Side-chain replacements in a nanobody against a Tenacibaculum hydrolase

The target was an alpha/beta hydrolase family protein from Tenacibaculum.

Target sequence: MKNNEKRKLIILSDLWGNKEIDWIYGYVSELRNKFEIVFYDVRELASIDTSKEEEESIHKEFLSGGIERAIERLKLEELTKDSILLGFSIGGTIGWKYAIETGLVAKLICISSTRLRYEKVKPSCEIDLYFGNKDTYAPDEKWFEELAINKITLEGGHTIYKKESFSKFISFQLLQ

Starting nanobody, numbered sequentially along the chain: EVQLVESGGGLVQAGGSLRLSCVASGITSSRNRLAWYRQPPGNERDWVATIYLGTTEYADSVKGRFTVSRDNAKNTLYLQMNSLEPEDTATYYCWDNHALIWGQGTLVTVSS

All structures and binding effects described here were computed, and none was measured.

The first variant combined R33F in CDR1 with L100V in CDR3 and gave a predicted loss. Originally, R33 formed a salt bridge with target E44, while L100 lay against target I24, Y25 and F39. The variant could not be placed reliably, and neither replacement could be blamed separately.

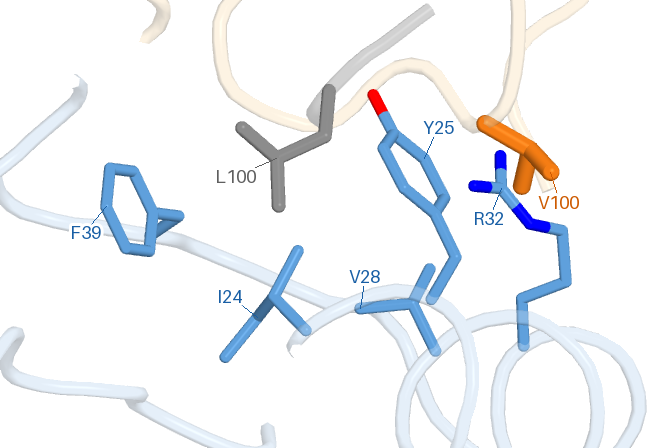
L100V overlaid on the earlier pose, with the old side chain gray, the new one orange, and target I24, Y25, V28, R32 and F39 blue. Dashes in these pictures mark polar contacts in a single prediction; the text follows the consensus of the predictions, so the two can differ.

R33Y alone also made the starting design less likely to bind, by the model. No dependable pose emerged, but a neutral ring cannot pair with target E44 as arginine did, which probably mattered.

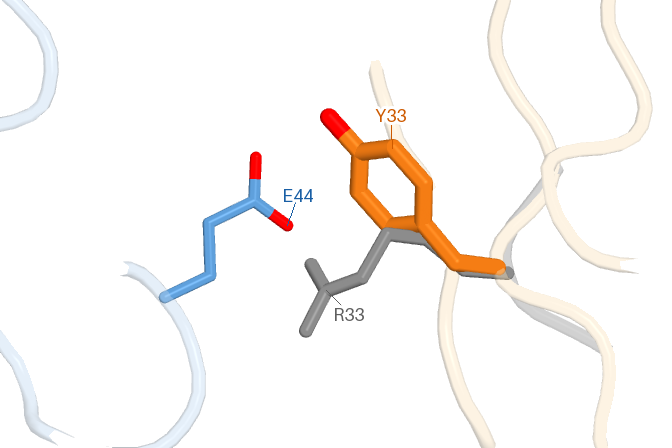
R33Y overlaid on the earlier pose, beside target E44.

Pairing I27R in CDR1 with H98R in CDR3 brought a predicted gain, and both were kept. R98 preserved histidine's packing against target V38 and Y40 and its main-chain hydrogen bond with F39, adding another bond to that backbone and a salt bridge to E77. Position 27 left target N3 and K6 and ended up near the like-charged K8. The pose shifted, letting binder R31 pair with target E77 too. R98 looked the more useful change, though it was not isolated.

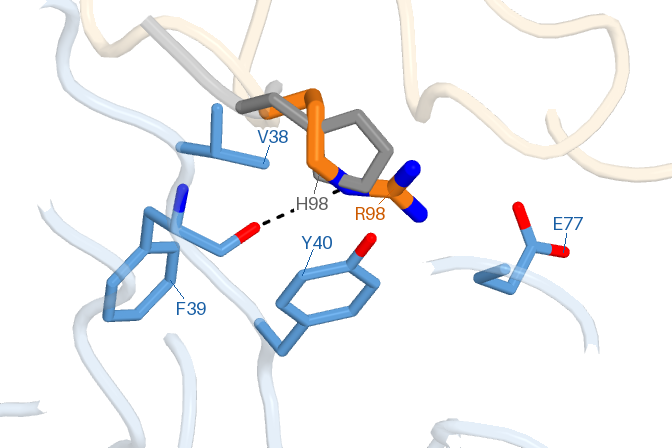
H98R with target V38, F39, Y40 and E77.

On this new background, R33F produced a large predicted loss. It removed the charge that paired with target E44 and left no trustworthy pose, again suggesting that an aromatic ring could not stand in for this arginine.

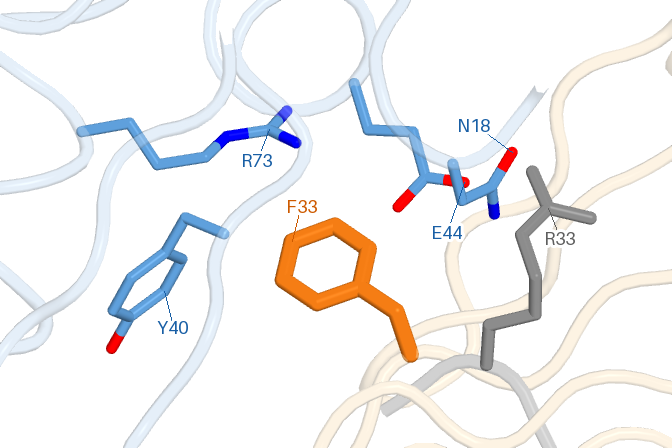
R33F with target N18, Y40, E44 and R73.

A99L in CDR3 left predicted binding about the same and was not adopted. Either residue made a backbone hydrogen bond to target R32, and the larger side chain found nothing new.

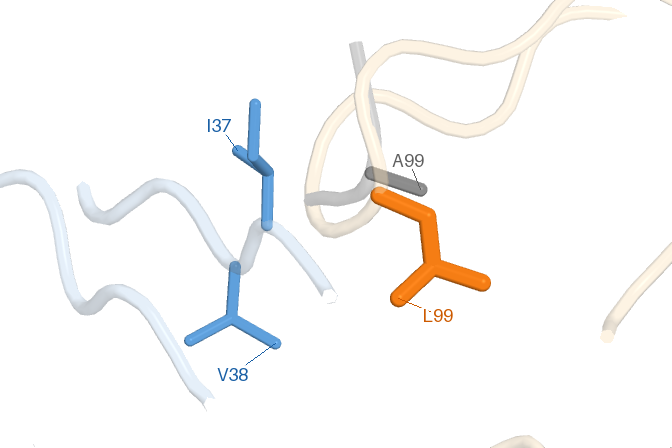
A99L beside target I37 and V38.

With N97G in CDR3, the nanobody was more likely to bind, by the model, and this became the best design so far. Asparagine had hydrogen-bonded to target N18 and rested against F39, which glycine only grazed. However, binder W95 traded packing for a hydrogen bond to target Y25, and binder L100 gained packing and a backbone bond there. Removing the side chain may have let the loop settle better, even though binder R98 lost its bridge to target E77.

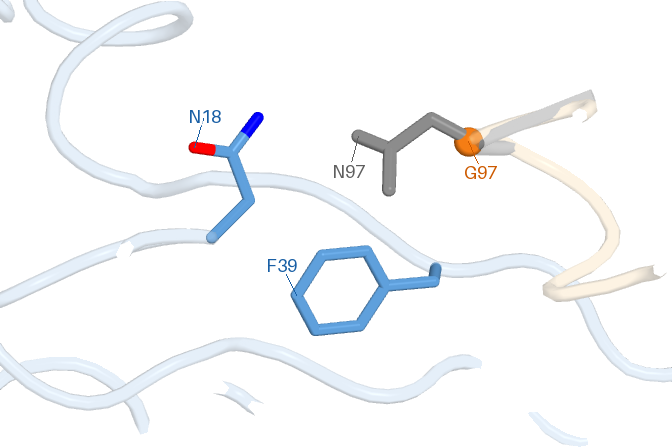
N97G with target N18 and F39.

A predicted loss followed from R98F. Phenylalanine retained the packing against target V38 and Y40 and the main-chain pairing with F39, but lacked arginine's additional bond to that backbone. Binder R33 also stopped packing against target E44. Bulk alone seemed insufficient at position 98.

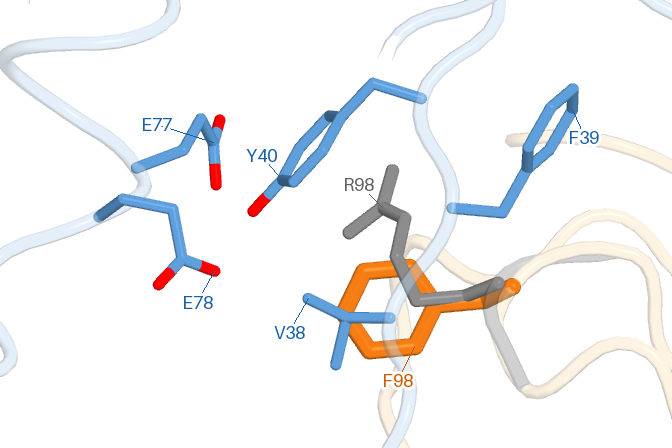
R98F with target V38, F39, Y40, E77 and E78.

Y52F in CDR2 made no appreciable difference to the prediction, so tyrosine stayed. Both rings leaned on target E44, suggesting that the hydroxyl contributed little. Binder L100 lost its backbone bond to target Y25 without evident cost.

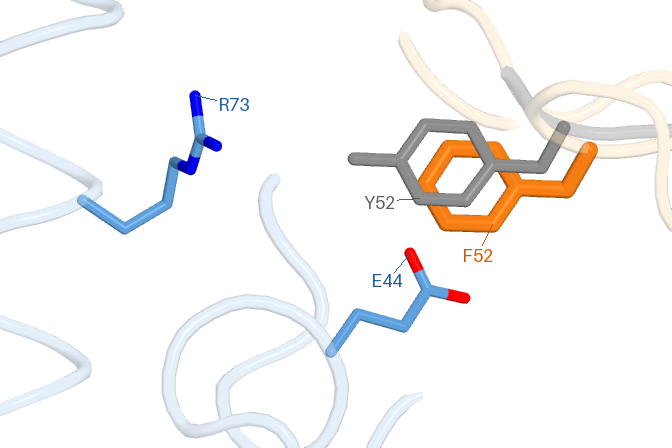
Y52F beside target E44 and R73.

R31N in CDR1 was likewise neutral, by the model, and was set aside. Arginine had bridged to target E77 while sitting close to the positive R73, whereas asparagine simply hydrogen-bonded to E77. Weaker attraction and relief from repulsion may have cancelled.

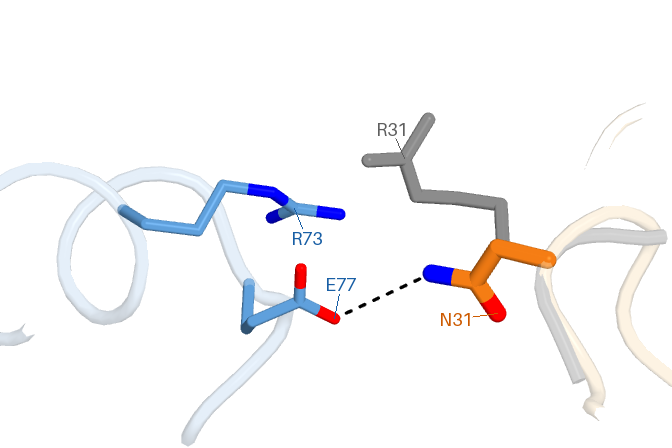
R31N with target R73 and E77.

The L100Q variant was far less likely to bind, by the model. Leucine had covered a hydrophobic patch formed by target I24, Y25, V28 and F39. Glutamine made hydrogen bonds to target N18 and Y25 but gave up V28 and the backbone bonds to Y25 and R32. Binder R98 also lost its packing against target Y40 and its extra bond to F39. New polar contacts apparently could not repay the loss of nonpolar burial.

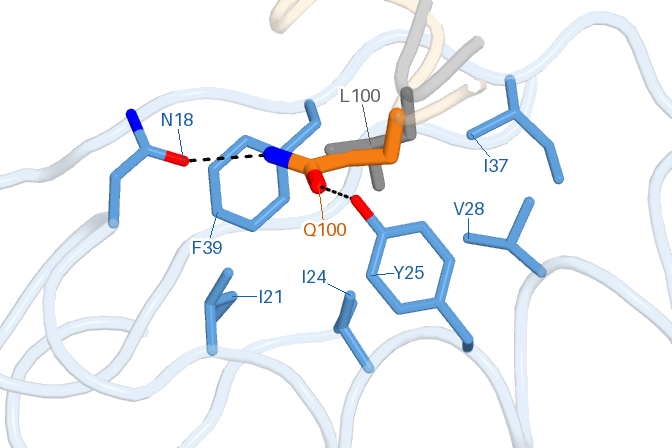
L100Q among target residues including N18, I24, Y25, V28 and F39.

A99L was tried again, now alongside G97, and gave a predicted gain that was carried forward. Its own contact was still the backbone bond to target R32. Elsewhere, binder R98 recovered its salt bridge to target E77, while binder R27 and I101 lost contacts with target E36 and R32, respectively. The benefit was probably indirect, and it appeared only once position 97 was glycine.

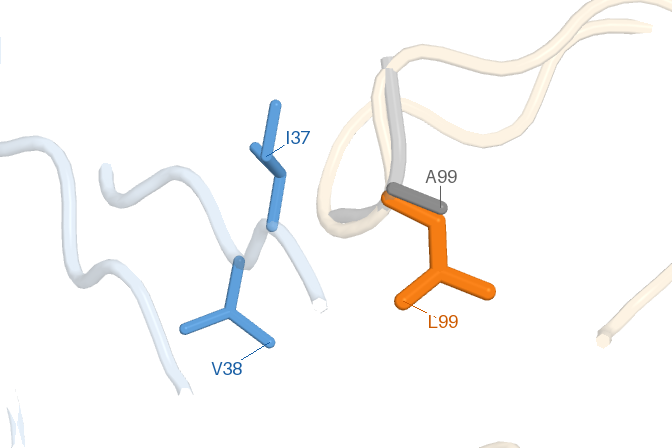
A99L with target I37 and V38.

Predicted binding hardly moved with R27V, which was not retained. Neither side chain held a persistent contact with the target, and a new salt bridge between binder E1 and target K6 brought no clear advantage.

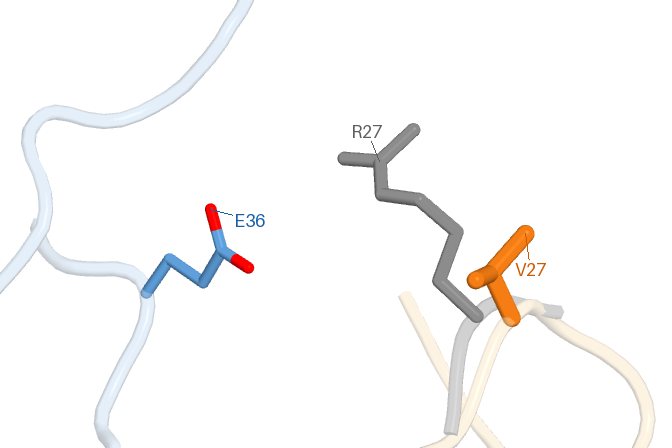
R27V near target E36.

Together, R31M and L100R caused a large predicted loss. They removed the bridge from position 31 to target E77 and put a charge where leucine had met the hydrophobic patch. Given the tolerance of R31N and the cost of L100Q, L100R was the likelier cause, but the pair was not separated and the pose was unreliable.

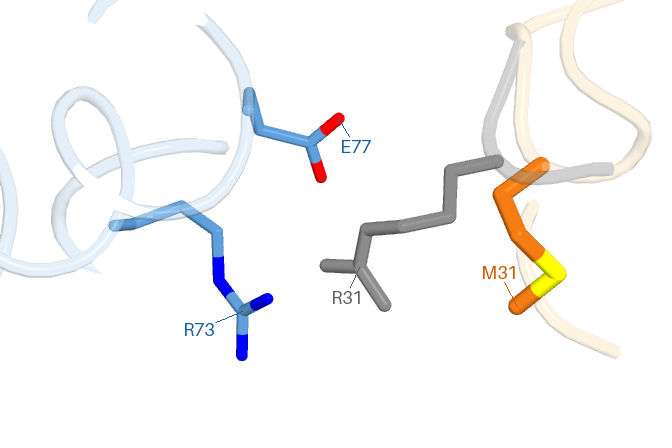
R31M overlaid on the earlier pose, with target R73 and E77.

N32A in the binder's CDR1 made binding more likely, by the model, and joined the best design so far. Neither residue touched the target consistently. A salt bridge appeared between binder E1 and target K6, but it had also appeared with the neutral R27V, so the contacts did not explain this gain.

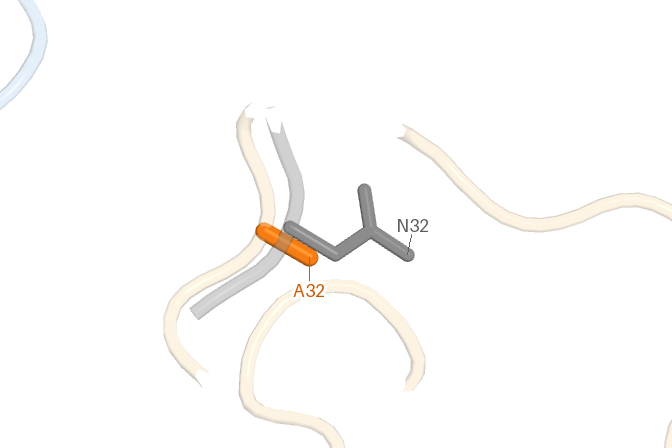
Binder N32A, with no target residue close enough to draw.

L99F yielded neither a predicted gain nor a loss, and leucine remained. The ring kept the backbone bond to target R32 and reached V38, while binder R27 paired with target E36 but approached the positive K8. Added contacts did not automatically improve the design.

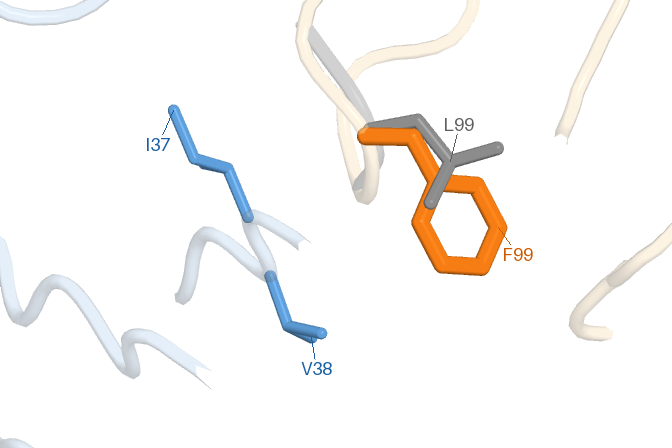
L99F beside target I37 and V38.

G97K left the nanobody much less likely to bind, by the model. Where glycine had only brushed target F39, lysine packed against N18, F39 and D41 and formed salt bridges with D41 and E44. Yet binder Y52 lost its packing against target E44, as did binder R31 against target R73. The long side chain may have crowded the interface, consistent with glycine's earlier advantage over asparagine.

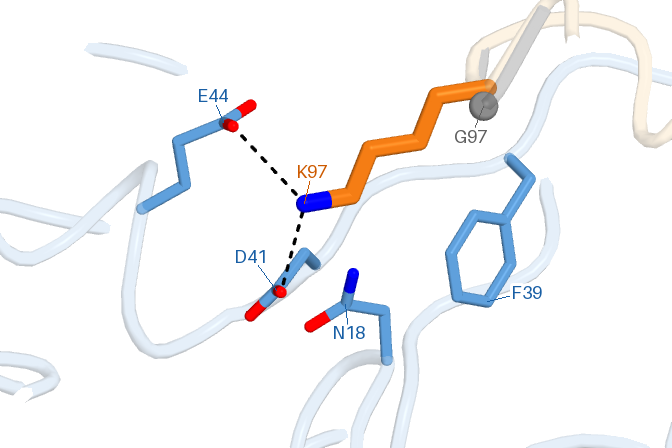
G97K with target N18, F39, D41 and E44.

Combining Y52R with R98N led to a large predicted loss. R52 kept the packing against target E44 and added a salt bridge to it. N98 preserved the hydrogen bonds to target F39 but no longer reached Y40 or E77. Losing arginine's length and charge at 98 was a plausible cause, although a cost from Y52R could not be excluded.

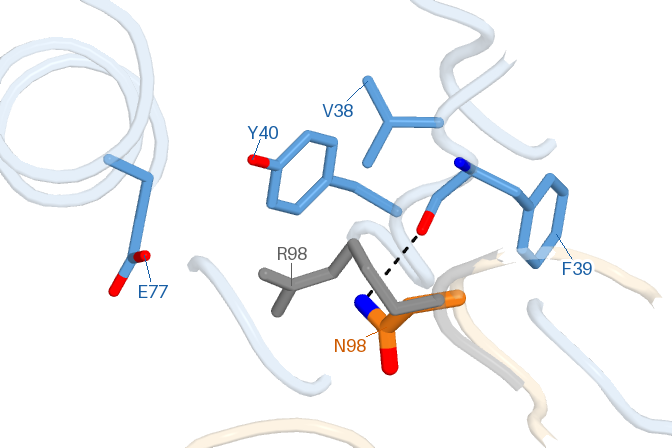
R98N with target V38, F39, Y40 and E77.

For W95Y in CDR3, the predicted loss was large. Tyrosine still hydrogen-bonded to target Y25, but binder R98 lost its bridge to target E77 and binder R31 lost contact with target R73. The larger indole may have supported the arrangement of the loops in a way that the hydrogen bond alone could not.

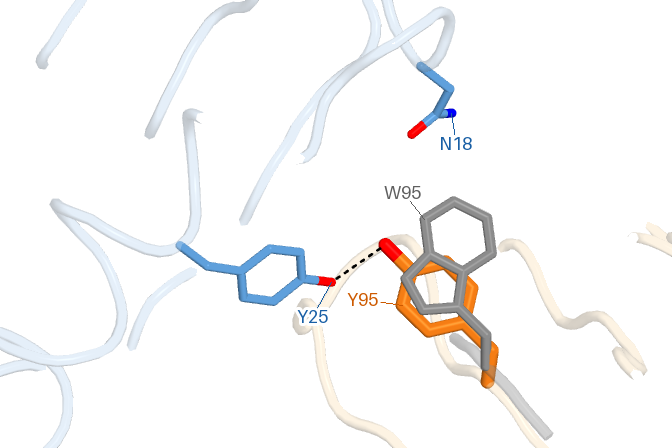
W95Y with target N18 and Y25.

The best design overall carried I27R, N32A, N97G, H98R and A99L. By the model, it was far more likely to bind than the starting nanobody, and its interface was predicted with confidence.

Final sequence: EVQLVESGGGLVQAGGSLRLSCVASGRTSSRARLAWYRQPPGNERDWVATIYLGTTEYADSVKGRFTVSRDNAKNTLYLQMNSLEPEDTATYYCWDGRLLIWGQGTLVTVSS

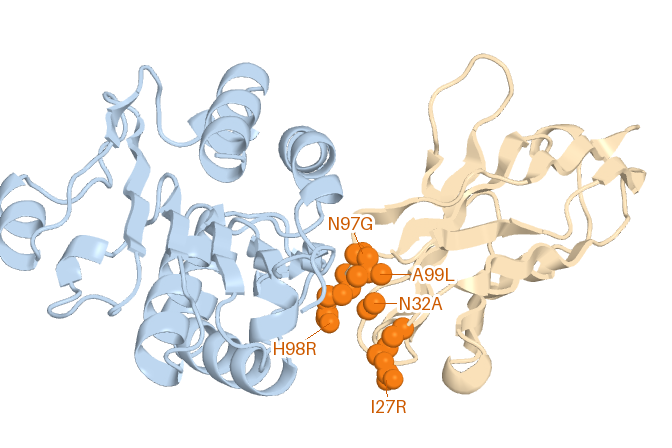
The final complex, with the target pale blue, the binder pale orange and the side chains that differ from the start as orange spheres.

Against this target, the predictions favored an interface carried mainly by CDR3. They preferred leucine at binder position 100, against target I24, Y25, V28 and F39, and arginine at 98, able to reach the target's F39 backbone, Y40 and E77 together. Around these they favored tryptophan at 95, glycine at 97 and, with that glycine present, a bulky hydrophobic residue at 99. Outside CDR3, they favored arginine at 33 facing target E44 and, for unclear reasons, alanine at 32. Tyrosine and phenylalanine served about equally at binder position 52, and positions 27 and 31 tolerated valine and asparagine, respectively.

The predictions argued against polar or charged side chains at 100, aromatic rings at 33, phenylalanine at 98, lysine at 97 and a smaller ring at 95. Extra hydrogen bonds or salt bridges did not rescue predicted binding in the variants that disturbed these central positions.